Engineer: The target is a sulfurtransferase from a Gammaproteobacteria bacterium: MALQLDKNGYLNDLEDWDEDAARQLAQLESIQLTEEHWELIELVRRYHMEFDHVPAMRPLVKWVKKIAGPGKGNSIYLHKLFPVSPARQLARISGLPKPTKCL

The starting minibinder is: MSVRDRVLELIKRQIKKNQEVAPRIREIMSKDTVIEFLDDVGVSESEYSKKELEEMAESILKDILPYIEELRREAAQ

In silico complex, binder last:
């Protein structure tokens, strides 16, 4: 029921994540999850599974662009869904660690 | 047509595609969001100084905000 979060809003144990946790995390950020949000959640969790880190904003945009096209893989679309800080908000809501910079 | 004008048109298209008549689009549009979009479309520090990108982004933003307001008025019909 209650999520165990660190001081920055990330899950303490990433294996505690499920869809209900995602909704609670999103509610803390005043975001109501839509199908568009769930698509991005699945994409970033796939990235983490494949590359063993969480993408910062630029790699995230490129990943979404590659998989879902340029209409979704751009900063305006991401800010529409995650208005404060897309890469960080998406990572927190997806039950993933803080994004790392990638060269 | 200048790089600035081409990017402005891309942003207008993106806004229109994702438009609901909601204050959210206006709230997310900032100099930083435009700078991020410049990078999305390949207009970056590889060709422009940071100052030039900021100036271009501010110029674009000045035209985006009235455009959003115009779309909101049209939708309110």
């Amino acid at each position: 029921m209650a999520l165990q979060l660190d001081k920055n809003g990330y899950l303490n144990d990433l294996e505690d994540w499920d869809e209900d946790a995602a909704r609670q995390l999103a509610q803390l950020e005043s975001i109501q999850l839509t199908e568009e949000h769930w698509e991005l959640i699945e994409l970033v969790r796939r990235y983490h599974m494949e590359f063993d880190h969480v993408p910062a904003m630029r790699p995230l945009v490129k990943w979404v662009k590659k998989i879902a096209g340029p209409g979704k893989g751009n900063s305006i679309y991401l800010h529409k869904l995650f208005p404060v800080s897309p890469a960080r908000q998406l990572a927190r809501i997806s039950g993933l660690p803080k994004p790392t910079k990638c060269l | 047509m200048s790089v600035r004008d081409r990017v402005l048109e891309l942003i207008k298209r993106q806004i229109k595609k994702n438009q609901e008549v909601a204050p959210r689009i206006r709230e997310i549009m900032s100099k930083d969001t435009v700078i991020e979009f410049l990078d999305d479309v390949g207009v970056s520090e590889s060709e422009y100084s940071k100052k030039e990108l900021e100036e271009m982004a501010e110029s674009i933003l000045k035209d985006i905000l009235p455009y959003i307001e115009e779309l909101r008025r049209e939708a309110a019909q």

Analyst: None of these binders has been made or tested, so every structure and outcome is a prediction.

Engineer: The first candidate changes the binder with F37L and D39H. Phe37 packs against the target's Asn74 and Ile76, while Asp39 only grazes its Arg58.

Analyst: The pair is predicted to bind worse, with no reliable pose. Lost aromatic packing or lost negative charge could be responsible, and neither substitution is kept.

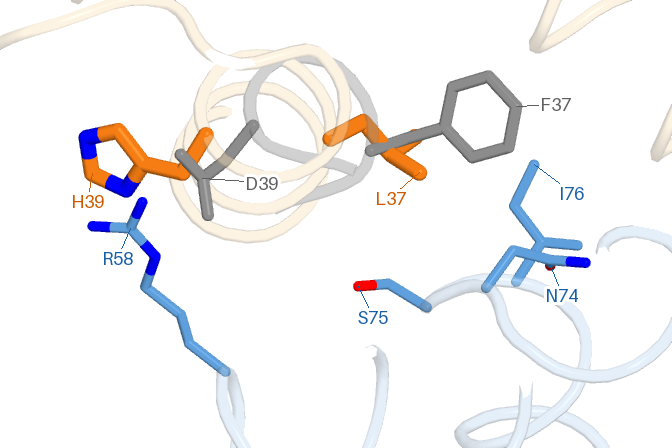
F37L and D39H near target Arg58, Asn74 and Ile76, with old side chains gray, new ones orange and target residues blue. Each close-up shows one of several predicted models, with close polar atoms joined by dashes; only those that persist from model to model count as bonds in the text.

Engineer: What about Q14M? Gln14, in the binder's first helix, hydrogen-bonds to the target's Asn74 and Gly71 backbone, and rests against its Ile76.

Analyst: It is predicted to be harmful, and the placement becomes uncertain. Methionine cannot reproduce the amide's hydrogen bonds and apparently offers no compensating fit.

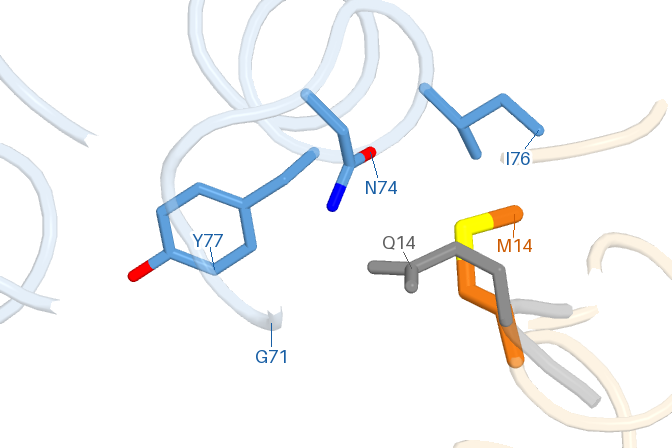
Q14M overlaid on the earlier pose, by target Gly71, Asn74 and Ile76.

Engineer: R72E reverses a charge in the binder's fourth helix, where Arg72 has no lasting contact with the target.

Analyst: This is predicted to boost binding, so it becomes the best design so far. Glu72 makes no steady contact either. Extra negative charge might suit the target's lysine-rich site from a distance.

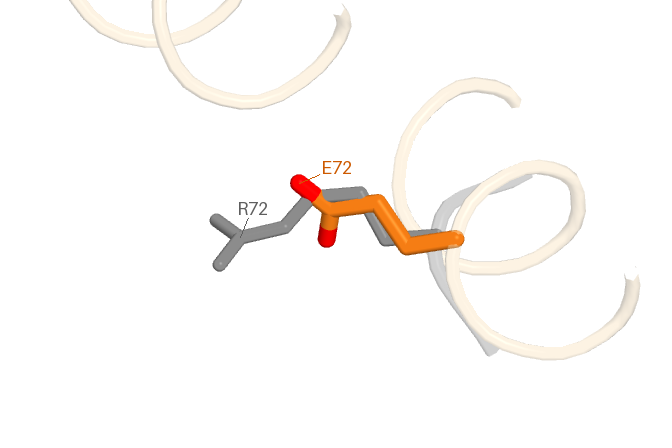
R72E, with no target residue close enough to draw.

Engineer: Building on that, take R24M with F37D. The binder's Arg24 hydrogen-bonds to the backbone of target Lys80, and Phe37 lies against target Asn74 and Ile76.

Analyst: Predicted binding is much worse, without a dependable pose. Methionine removes a hydrogen-bond donor and aspartate puts charge beside a hydrophobic residue; either could matter.

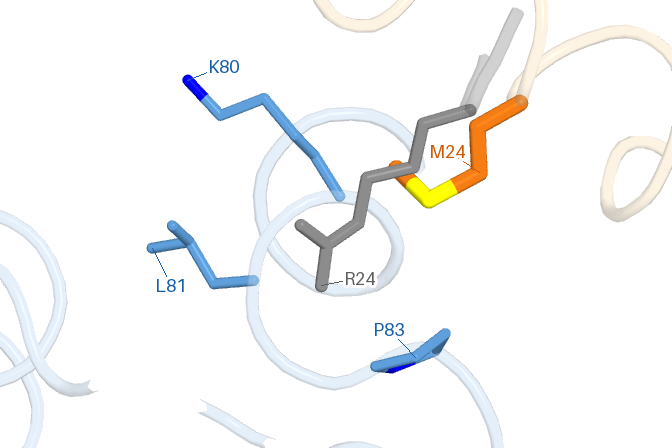
R24M overlaid on the earlier pose, near target Lys80, Leu81 and Pro83.

Engineer: Suppose we combine Q14Y, R24K and D39N. Gln14 and Arg24 hydrogen-bond as before, and Asp39 now forms a salt bridge with target Arg58.

Analyst: Together they are predicted to diminish binding sharply, and the docking is unresolved. A bulky ring, a shorter donor and a neutralized acid arrive at once, so the blame cannot be assigned.

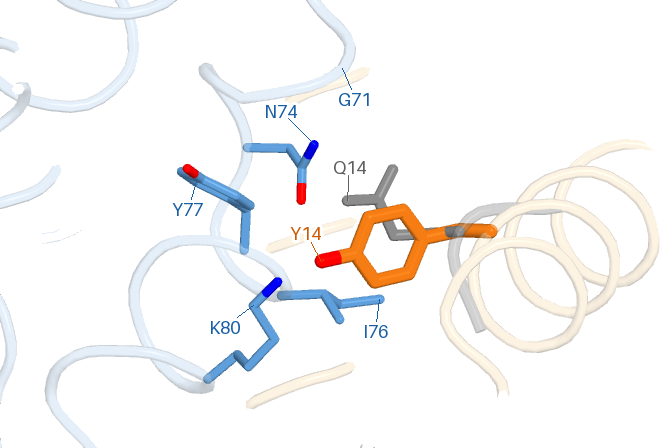
Q14Y beside target Gly71, Asn74, Ile76 and Tyr77.

Engineer: And Q14K alone, replacing the amide that reaches target Gly71, Asn74 and Ile76?

Analyst: That is predicted to be very harmful, leaving no credible pose. A long, positive side chain probably sits poorly against Ile76 on an already basic surface.

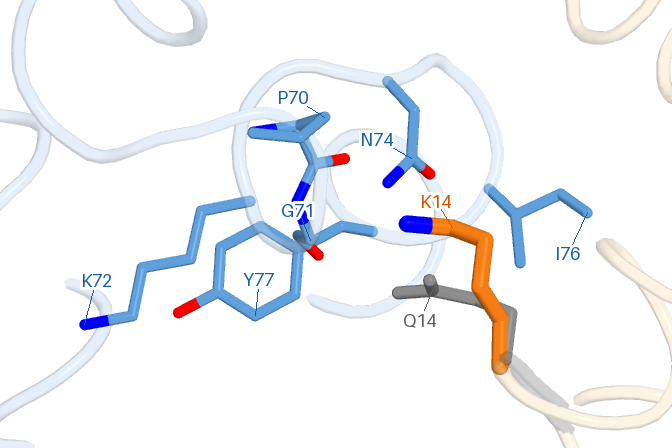
Q14K overlaid on the earlier pose, near target Gly71, Lys72, Asn74 and Ile76.

Engineer: Q14N keeps the amide behind those hydrogen bonds but shortens the side chain by one carbon.

Analyst: It is predicted to bind far worse, with no settled placement. Asparagine may fall short of glutamine's partners while offering target Ile76 little hydrophobic surface.

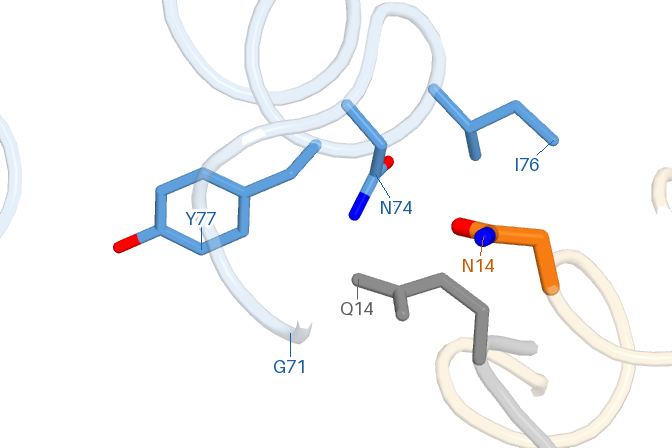
Q14N near target Gly71, Asn74 and Ile76.

Engineer: How about N18H with D40L? Asn18, in a binder loop, packs against and hydrogen-bonds to target Lys80. Asp40, in the third helix, pairs with target Arg58, touches Asn74 and hydrogen-bonds to Ser75 and, through backbone, Lys65.

Analyst: The combination is predicted to diminish binding, and the pose shifts. His18 retains the Lys80 contacts and adds target Tyr77, but Leu40 only packs against target Lys65 and Asn74. Elsewhere the binder gains contact with target Pro83 but loses hydrogen bonds to Gly71 and His79. Losing Asp40's polar network is a plausible cause, though it is not isolated.

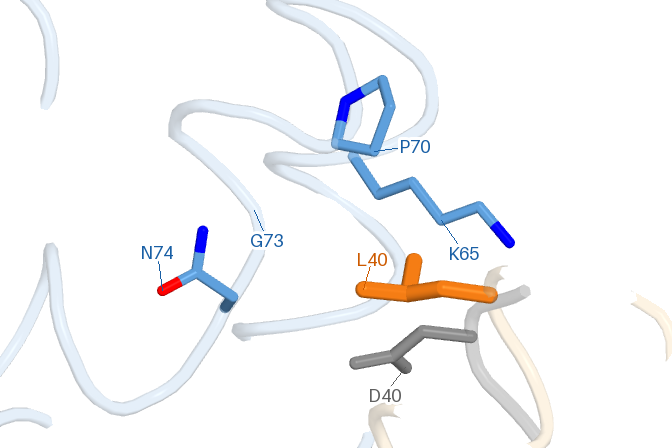
D40L near target Lys65 and Asn74, with the old binder overlaid on the new pose.

Engineer: Consider E36R. Glu36, in the binder's third helix, touches target Ser75 and hydrogen-bonds to His79.

Analyst: The prediction is much worse binding and no trustworthy pose. Arginine likely removes a useful hydrogen-bond acceptor and brings positive charge near target Arg58.

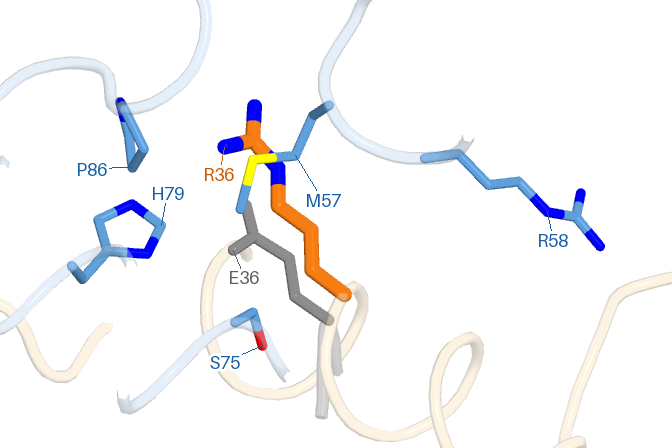
E36R near target Arg58, Ser75 and His79.

Engineer: E36S puts a small, neutral residue at that same contact with target Ser75 and His79.

Analyst: It too is predicted to be very harmful, with the placement in doubt. Since serine adds no positive charge, glutamate's own reach and acidity probably matter.

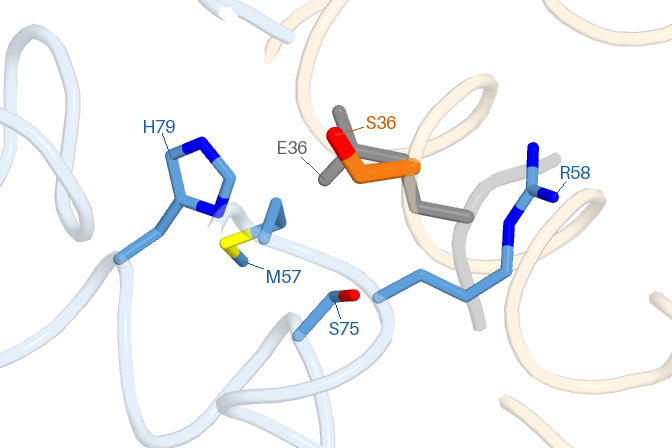
E36S near target Arg58, Ser75 and His79.

Engineer: What happens with Q14S and D40R? The binder's Gln14 bonds to target Gly71 and Asn74, and its Asp40 to target Arg58, Lys65 and Ser75.

Analyst: They are predicted to diminish binding greatly, and no clear pose emerges. Serine may leave a gap, and arginine could be repelled by the target's basic residues.

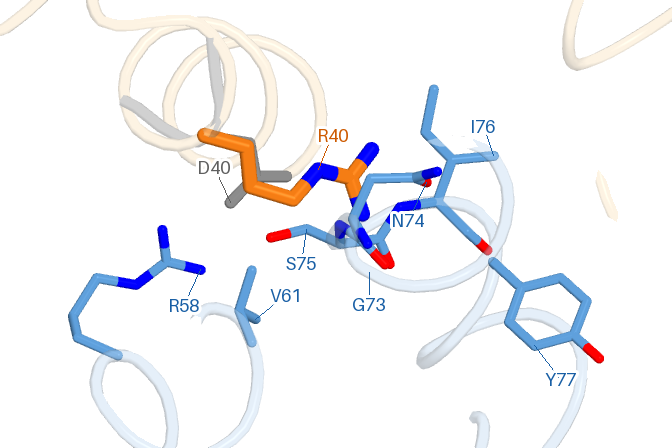
D40R overlaid on the earlier pose, by target Arg58, Asn74 and Ser75.

Engineer: Next come Q19P, at the start of the binder's second helix, and K51E, in its fourth. Neither original residue touches the target steadily.

Analyst: This candidate is predicted to bind far better and is now the best design so far. Neither new residue makes steady contact, but the pose shifts. Binder Gln14, Glu20 and Val21 gain packing on target Gly71, Lys80 and Ile76, respectively. Binder Met29, Glu36 and Asp39 lose their links to target Ile76, His79 and Arg58. Proline might stabilize the helix start and glutamate might improve charge balance, but their shares are unknown.

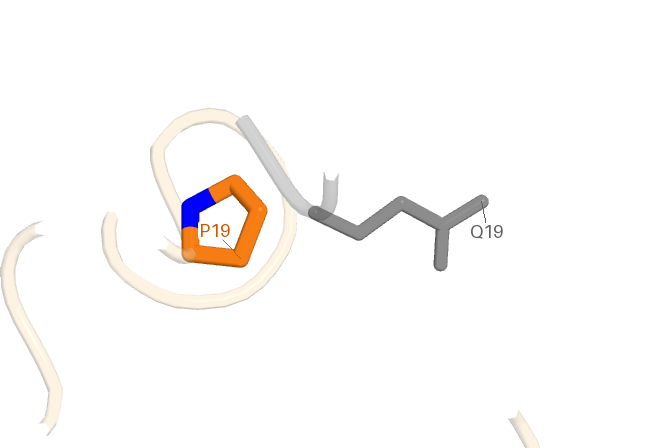
Q19P, with no target residue near enough to show.

Engineer: From there, what does I11M do? Ile11, in the binder's first helix, packs against target Ile76.

Analyst: It is predicted to bind much worse, without a convincing pose. Flexible methionine may support this hydrophobic contact less well than branched isoleucine.

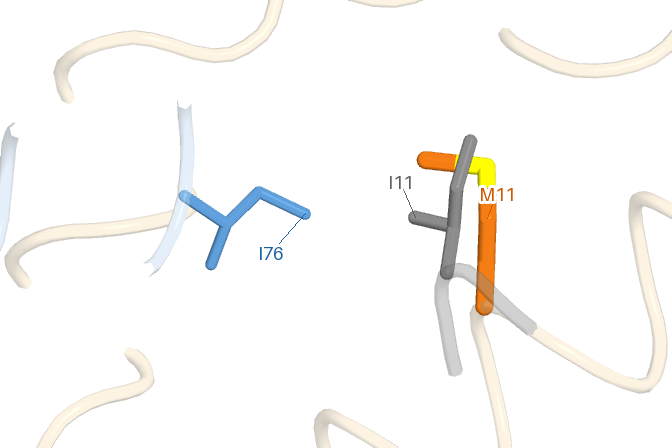
I11M overlaid on the earlier pose, beside target Ile76.

Engineer: Now take Q14V, I28L and S44K. Gln14 still hydrogen-bonds to target Gly71 and Asn74 and touches Ile76. Ile28, in the second helix, meets target Ser75, Ile76 and His79, while loop residue Ser44 has no regular partner.

Analyst: The trio is predicted to be helpful and becomes the best design so far. Val14 gives up the hydrogen bonds but packs against target Asn74 and Ile76. Leu28 keeps Ile76 and His79, and Lys44 makes no steady contact. Binder Ile25 and Thr33 also reach target Ile76, and Arg24 bonds to the target's Pro83 backbone. Closer packing around Ile76 may explain the gain, though no single substitution can take credit.

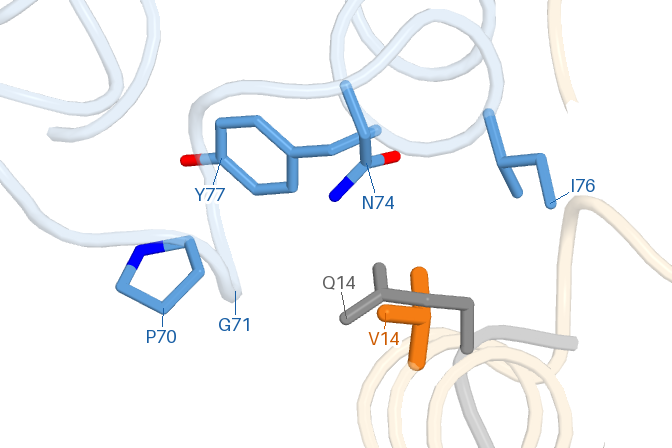
Q14V near target Gly71, Asn74 and Ile76.

Engineer: With those in place, what about V21R? Val21, in the binder's second helix, packs against target Ile76 and Lys80.

Analyst: Binding is predicted to be far worse, and the pose is unreliable. Arginine probably crowds a snug hydrophobic contact while putting positive charge beside Lys80.

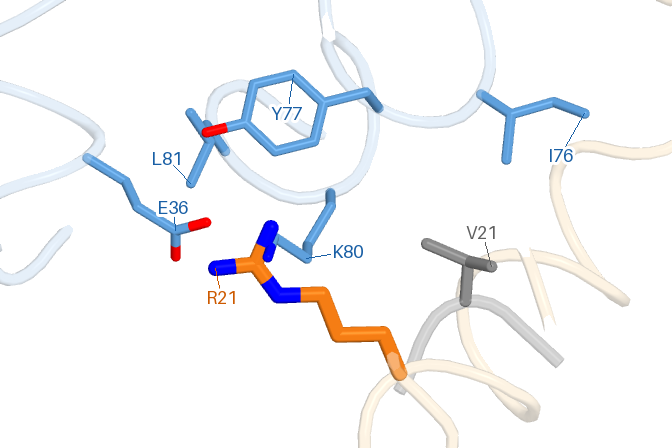
V21R overlaid on the earlier pose, near target Ile76 and Lys80.

Engineer: And V14G, N18H and E45Q? The binder's Val14 touches target Asn74 and Ile76, Asn18 meets target Tyr77 and Lys80, and loop residue Glu45 forms a salt bridge with target Arg58.

Analyst: They are predicted to be very harmful, yielding no well-defined complex. Glycine removes packing and may loosen the helix, histidine adds bulk, and glutamine cancels a charge pair. Any could contribute.

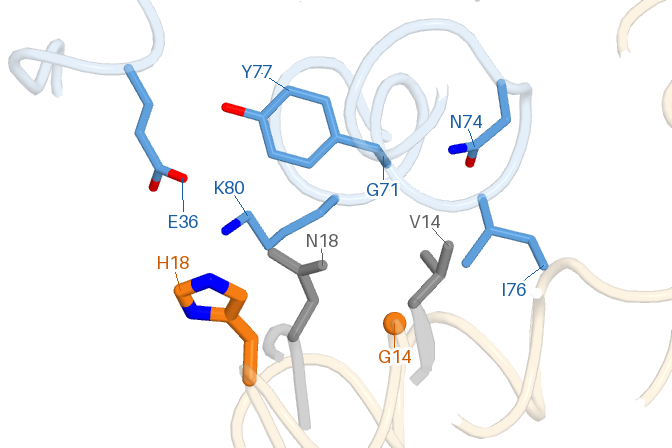
V14G and N18H overlaid on the earlier pose, near target Asn74, Ile76, Tyr77 and Lys80.

Engineer: Which design comes out best?

Analyst: The one carrying R72E, Q19P, K51E, Q14V, I28L and S44K. It has a confidently modelled interface and is predicted to bind far better than the start.

Its sequence is: MSVRDRVLELIKRVIKKNPEVAPRIRELMSKDTVIEFLDDVGVKESEYSKEELEEMAESILKDILPYIEELEREAAQ

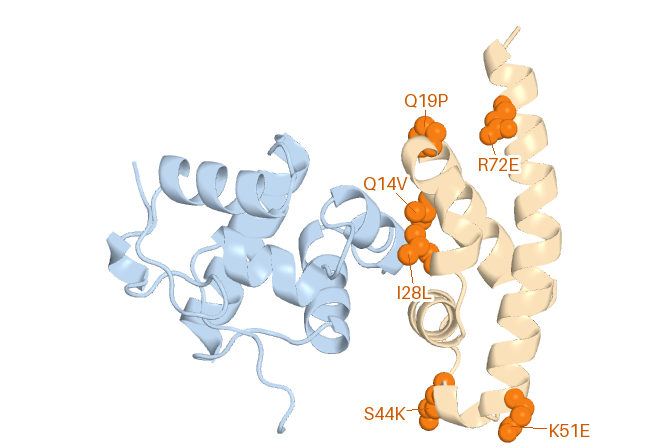
The final complex, with the target pale blue, the binder pale orange and side chains differing from the start as orange spheres.

Engineer: What does this target want from a binder?

Analyst: The predictions favor compact hydrophobic side chains around target Ile76, supplied by the binder's Val14, Val21, Ile25 and Leu28 with help from Thr33. Phe37 packs against target Asn74. At the polar edge, binder Asn18 hydrogen-bonds to target Lys80, and Arg24 to the target backbone at His79 and Pro83.

They also favor acids facing the target's basic residues. Binder Asp39 and Asp40 pair with target Lys65, Glu45 pairs with target Arg58, and Glu36 hydrogen-bonds to target Ser75. Away from the interface, the better designs carry Pro19, Glu51 and Glu72.

The predictions argue against positive charge at binder positions 14, 21 and 36, serine at 36, methionine at 11, and methionine or asparagine at 14. Replacing Arg24, Phe37 or the interface acids at 39, 40 and 45 also looks risky, although that evidence comes only from combined substitutions.